Engineer: This site on GTP cyclohydrolase 1 from Fokinia asks a binder to hydrogen-bond to a strand edge while covering the greasy side chains around it.

The target is: MSKVKEHEIENSIRKILEYIGENPDREGLSETPKRVVKAFKEYFSGYNQNHHEILGKTFTETAGYSDMIALTNLRVQSHCEHHIAPITGQAIVAYIPKNAVVGISKISRLVSMYSHRLQLQERLTKQILDAIDEVLTPYGTAVYISASHSCLSKRGICDDEAMVQTFAFSGDFLNSQLDYKQRFIALTQRV

The starting minibinder is: GEVFVAGAVDPNTGEVFYRIIYSDDDYPLRLEVMEVGKERNYDVIIILTSEDDLSDESIRAMFRQ

Modelled complex:
Amino acid sequence: MSKVKEHEIENSIRKILEYIGENPDREGLSETPKRVVKAFKEYFSGYNQNHHEILGKTFTETAGYSDMIALTNLRVQSHCEHHIAPITGQAIVAYIPKNAVVGISKISRLVSMYSHRLQLQERLTKQILDAIDEVLTPYGTAVYISASHSCLSKRGICDDEAMVQTFAFSGDFLNSQLDYKQRFIALTQRV
Amino acid sequence: GEVFVAGAVDPNTGEVFYRIIYSDDDYPLRLEVMEVGKERNYDVIIILTSEDDLSDESIRAMFRQ
Repeated sequence: MSKVKEHEIENSIRKILEYIGENPDREGLSETPKRVVKAFKEYFSGYNQNHHEILGKTFTETAGYSDMIALTNLRVQSHCEHHIAPITGQAIVAYIPKNAVVGISKISRLVSMYSHRLQLQERLTKQILDAIDEVLTPYGTAVYISASHSCLSKRGICDDEAMVQTFAFSGDFLNSQLDYKQRFIALTQRV
Repeated sequence: GEVFVAGAVDPNTGEVFYRIIYSDDDYPLRLEVMEVGKERNYDVIIILTSEDDLSDESIRAMFRQ
């Protein structure tokens, strides 16, 4: 008894089109309610996914490598919980392996999963960190997100190039006797 | 499509030993990069990129920036 039927959602989208002043029966809009429903299934597919399943593929043979591993240029495509407005940017994720390294695509898929929910950028950053720490138990984890927010017009800012940057760190990245944090921050300064 | 490039990068010069990784079936190639990272004390960096931009020059430039 918990799911709204798709036809009911489509009717609501139709009402939104009427509300903004459009004719939902015109040729360019007649299929738009169906397309919006389909798009939202994709945009918010992260609610149906589980970080344990995503991070399940690991490798234990590491050639003795015990320094940080950084993944860069990871895509962030999300929506803010305030207005369902786009948050678009990139992430850098690093971890210091203890027992295993994770499969090549799994960090990217984890970032995608949490991005495909209604979000706050700082929460998205922390969720990625916490999932890695929980499943992989590395010596440390670092997450950086740089993203633009279309809802910044709420603050009177109209500059699409304004980027919000968030960091999260755990374990050996927080150890001031080690240089992992400085090395990670240096990665965030590449273009 | 999208692919991964794993690189062992000299943090001082930006010189890189890299391998292109299409899937976990290519783990032996990723393992080579990790081995170079350990042997030379290089940083292991994995970059997500597109298949359209895989020339040697383009890949090396990704690790210098």

Analyst: Structures and outcomes here are all computed predictions, not measurements. The binder's third strand pairs with target A70 and T72, and its first helix lies along a target loop. Each trial is compared with the reference, the best design so far.

Engineer: Say we build D24L+N41Y into the binder's loops. D24 rests against target K57, F59 and G103 and hydrogen-bonds to the I104 backbone; binder N41 has no steady partner. Gain, loss, or no real change?

Analyst: A predicted loss, with placement uncertain. Leucine's side chain cannot hydrogen-bond, which may matter, but either edit could be responsible.

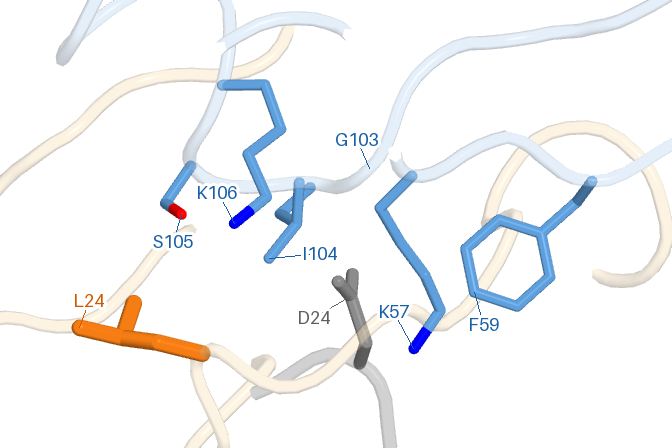
D24L overlaid on the earlier pose, old side chain gray and new orange, with target K57, F59 and G103 to K106 in blue. The close-ups each come from a single predicted structure, whose polar contacts are dashed; the text counts only contacts that most of the models share.

Engineer: Binder V44, in the third strand, contacts target Y65 and I69 and pairs with A70. Would V44T give me a better binder?

Analyst: No, a far worse one is predicted, without a reliable pose. Threonine is about valine's size, so the likely cost is a hydroxyl among nonpolar neighbours.

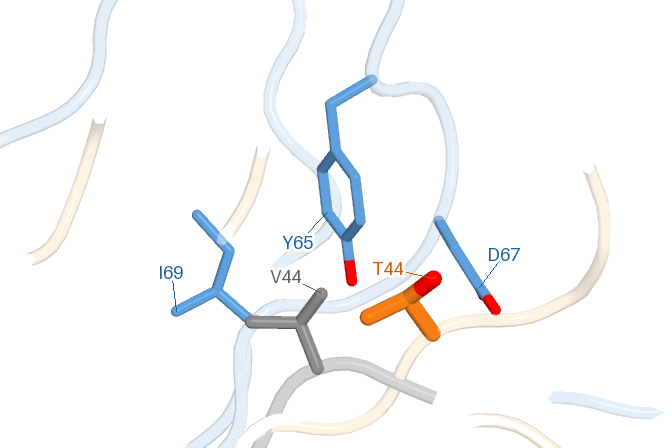
V44T beside target Y65, D67 and I69.

Engineer: Binder V3, in the first strand, has no lasting target contact. Would V3A beat the reference?

Analyst: Probably not; it is predicted to fall short. Alanine gains no contact, and the pose shifts: binder D24 leaves target K57 and F59, and binder Y27 loses its bond to target E61. The valine may support the binder's fold.

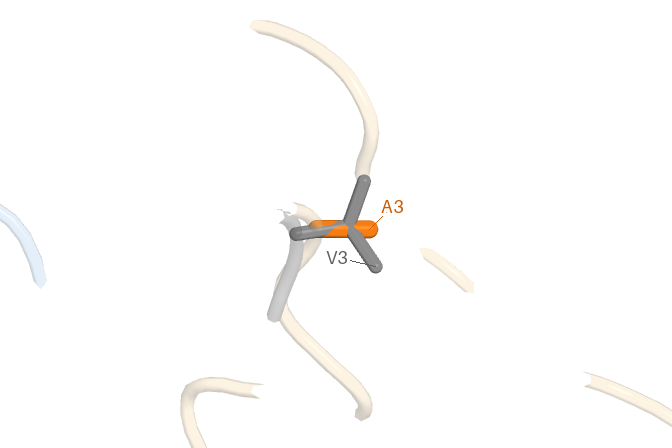
V3A, with the old binder overlaid on the new pose and no target residue nearby.

Engineer: Binder I45, in the third strand, grazes target A70, T72, L187 and R190. Does I45N improve things?

Analyst: No, predicted binding is far worse, and docking becomes uncertain. Asparagine is polar and less suited to strands, so it may unsettle the pairing edge.

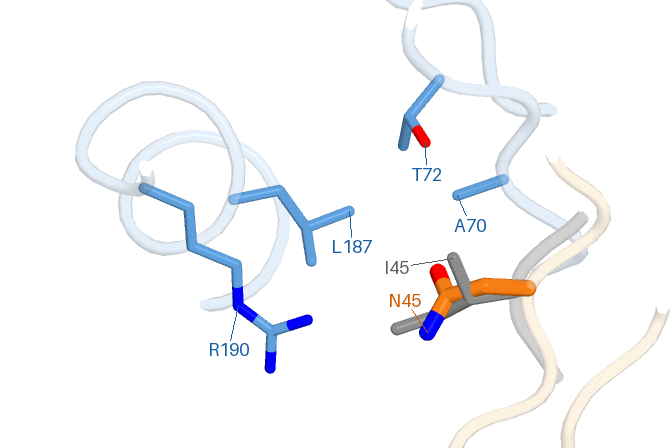
I45N overlaid on the earlier pose, with target A70, T72, L187 and R190.

Engineer: Take I21A+Y27I. Binder I21, in the second strand, touches target I104. Binder Y27, in the first helix, meets target F59 and V101 and bonds to the E61 backbone. Gain, loss, or neither?

Analyst: A computed loss, with no dependable arrangement. Both edits shrink side chains that cover hydrophobic surface, a plausible cause, though their effects can't be separated.

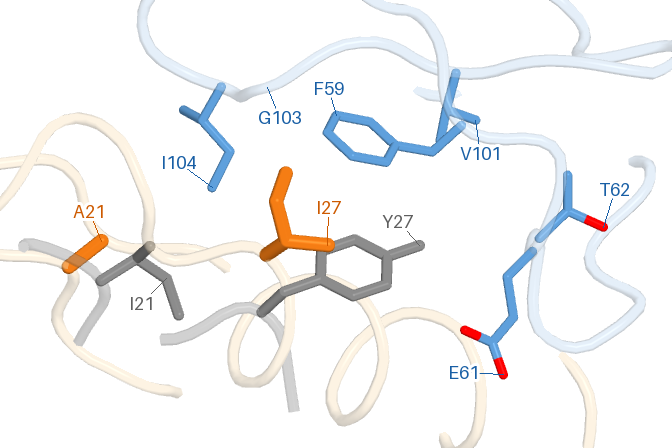
I21A+Y27I with target F59, E61, V101 and I104.

Engineer: Would ordering Y27W alone, changing that tyrosine against target F59 and V101, give me a better binder?

Analyst: No, it is expected to be worse, and its placement is unclear. An aromatic ring apparently isn't enough; tyrosine's shape or hydroxyl may matter.

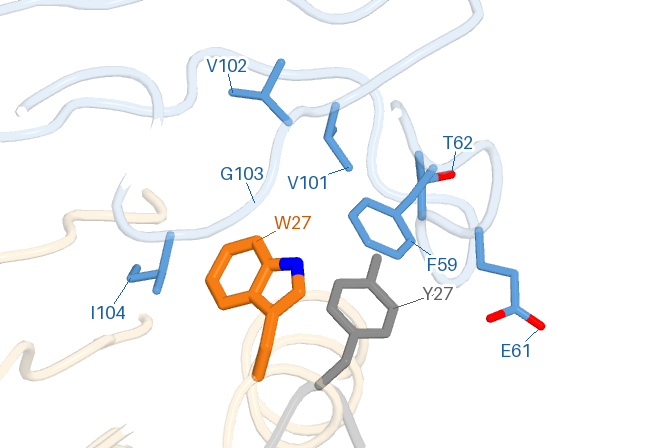
Y27W near target F59, E61, T62 and V101.

Engineer: Binder V44 sits against target Y65 and I69, while binder F63, in the second helix, bonds through its backbone to target R190. Would V44W+F63W beat the reference?

Analyst: It is predicted to fall far short, with no trustworthy pose. Tryptophan may crowd the strand pairing at position 44, but F63W could contribute.

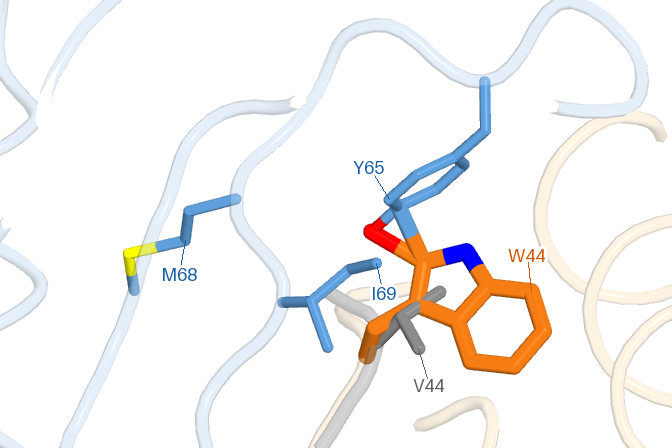
V44W beside target Y65, M68 and I69.

Engineer: Binder F4, in the first strand, covers target I104, S105 and S108. Does F4M make a better binder?

Analyst: No, a much worse one in the predictions, which can't place it reliably. Flexible methionine probably can't replace a flat, rigid ring against that target helix.

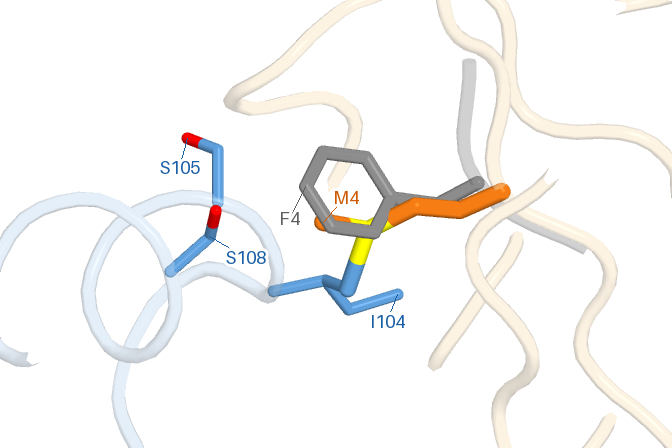
F4M with target I104, S105 and S108.

Engineer: Say we introduce I47P in the third strand, where the isoleucine only brushes target T72 and N73. Gain, loss, or no real change?

Analyst: A large predicted loss, leaving the pose unresolved. Proline lacks a backbone NH and likely distorts the strand between binder I46 and L48, which both pair with the target.

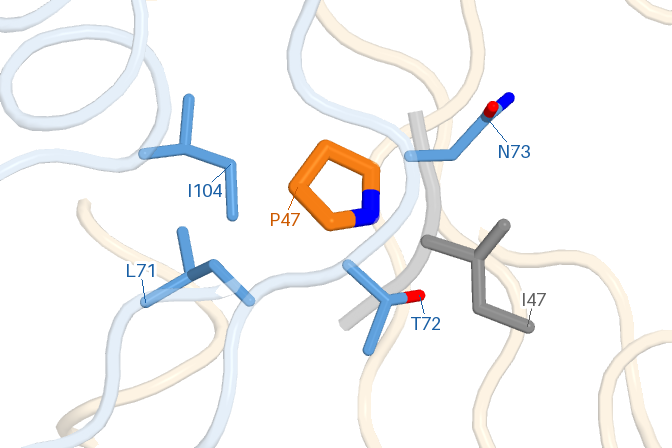
I47P overlaid on the earlier pose, with target L71, T72, N73 and I104.

Engineer: Binder M34, in the first helix, nestles against target T62, Y65 and V101. Would M34I give me something better?

Analyst: No, something far worse by prediction, with uncertain contacts. Isoleucine branches near the backbone, so it may lack the reach and flexibility needed here. The starting design remains the reference.

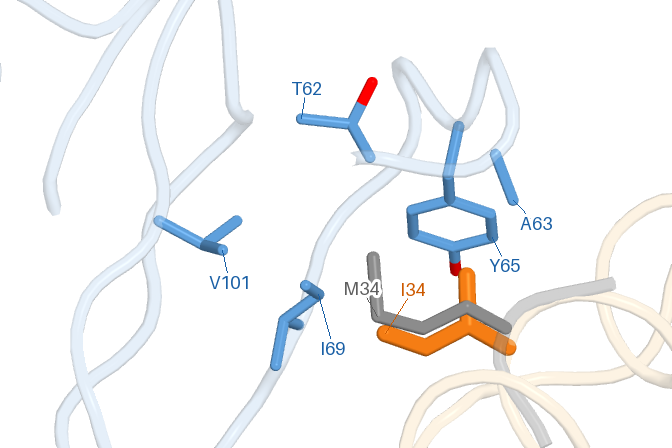
M34I among target T62, Y65, I69 and V101.

Engineer: Binder S58, in the second helix, makes no steady target contact. If built, would S58N beat the reference?

Analyst: Most likely, yes, by a large predicted margin, and it becomes the reference. Asparagine finds no steady partner either, and binder M34 loses its contact with target T62. The contacts don't explain this gain.

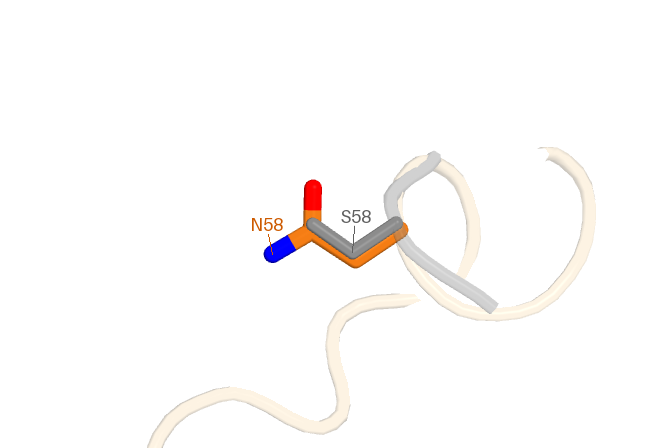
S58N, with no target residue close enough to draw.

Engineer: Binder I46, in the third strand, now touches target I69, L71 and I104 and pairs with A70 and T72. Does I46V improve the binder?

Analyst: No, it is modelled as far worse and is dropped. Valine keeps the pairing and target L71 but loses I69 and I104, so thinner hydrophobic packing is a possible cause. Elsewhere, binder D24 leaves target K57, while binder M34 and Q65 pick up target T62 and R190, respectively.

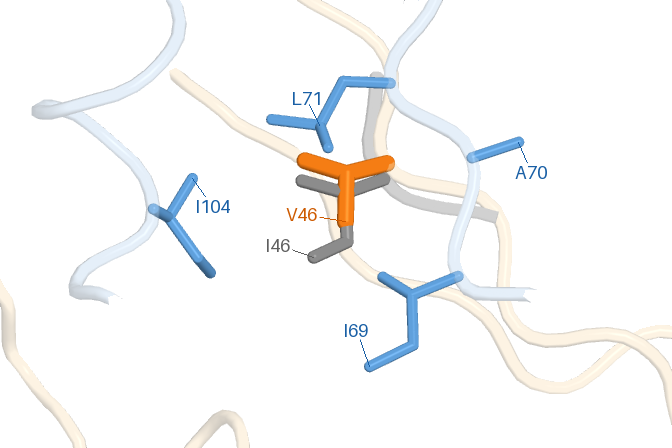
I46V with target I69, A70, L71 and I104.

Engineer: Say we make G37A+I46V, shortening that same isoleucine and replacing a first-helix glycine that skims target Y65. Gain, loss, or neither?

Analyst: A predicted gain, so both join S58N in the reference. Binder A37 presses on target Y65, and binder V46, still paired, reaches target I104 as well as L71. Binder D24 gains a salt bridge to target K106, and binder F4 and I45 gain target S108 and L187, though binder Y27 loses target V101.

Since I46V alone loses, G37A makes the difference in this background, perhaps by steadying the helix and filling a small gap. Whether it would help without I46V is untested.

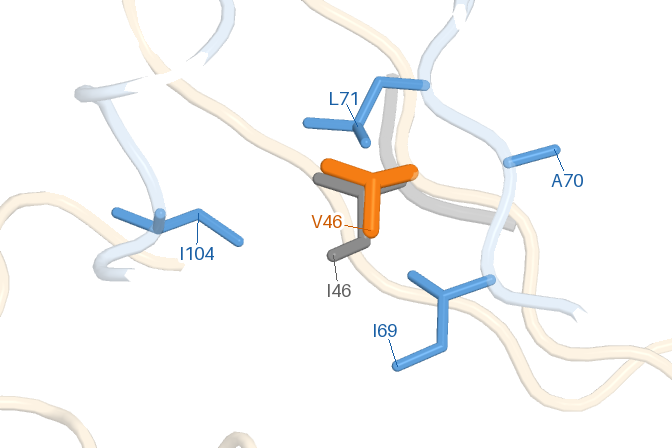
I46V within the double edit, with target I69, A70, L71 and I104.

Engineer: Binder R30, in the first helix, hydrogen-bonds to the target's V102 backbone and leans on I104. Would ordering R30F give me a better binder?

Analyst: Yes, a better one is predicted, and it is carried forward. The ring contacts target I69, V101 and I104. Binder M34 gains target T62 and V101, and binder L48 gains packing against target N73. Covering this nonpolar cluster probably outweighs the lost hydrogen bond.

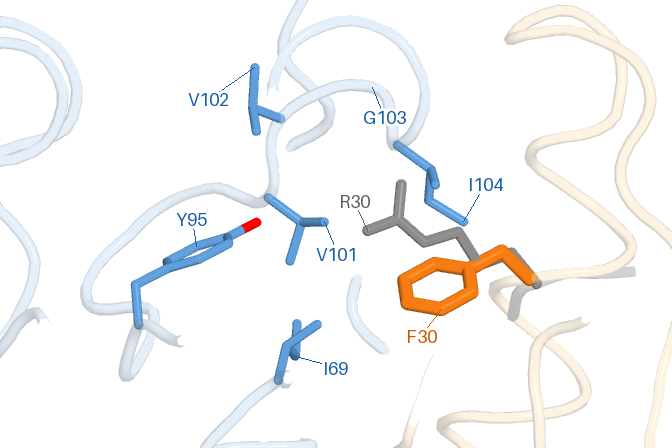
R30F among target I69, Y95, V101, V102 and I104.

Engineer: Binder loop residue D24 now touches target G103, hydrogen-bonds to S105 and forms the K106 salt bridge. Binder K38, in the first helix, lies against target G64 and Y65, bonding to the G64 backbone. Would D24A+K38T beat the reference?

Analyst: Probably not; it falls short in the prediction. Binder A24 only grazes target S105. Binder T38 bonds to the target's A63 and Y65 backbones and touches A63 and G64, while binder F30 and M34 both lose target V101. Removing aspartate's polar contacts may be the cost, but neither edit is isolated.

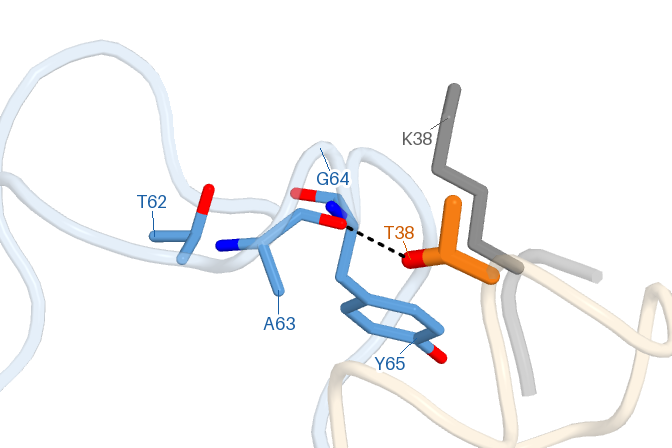
K38T beside target T62, A63, G64 and Y65.

Engineer: Which design is best overall?

Analyst: R30F+G37A+I46V+S58N, predicted to bind far better than the start: GEVFVAGAVDPNTGEVFYRIIYSDDDYPLFLEVMEVAKERNYDVIVILTSEDDLSDENIRAMFRQ

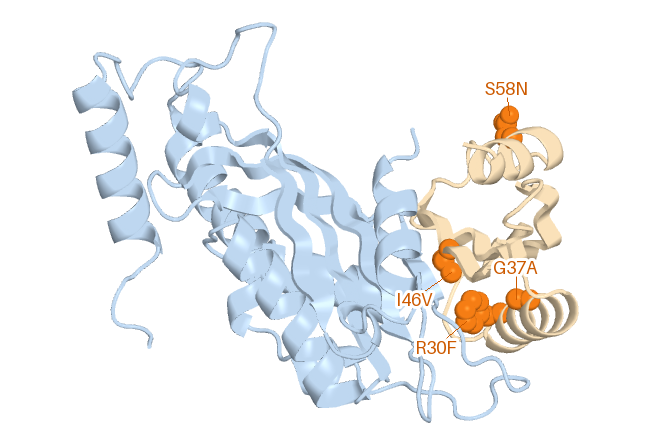
The final complex, target pale blue and binder pale orange, with changed side chains as orange spheres.

Engineer: So what does this target want from a binder?

Analyst: The predictions favor a nonpolar strand, binder positions 44 to 48, paired with target A70 and T72. Valine suits 44 and isoleucine suits 45 and 47; valine at 46 succeeds only alongside alanine at 37.

They also favor hydrophobic cover for target Y65, I69, V101 and I104, from binder phenylalanines at 4 and 30, flexible methionine at 34 and small alanine at 37. Keep binder Y27 against target F59, and binder N58, although its benefit is unexplained. Binder I21, D24 and K38 look worth keeping, though that evidence comes only from paired edits. Avoid polar residues or proline in the pairing strand, methionine at 4, tryptophan at 27, isoleucine at 34, and trimming binder V3.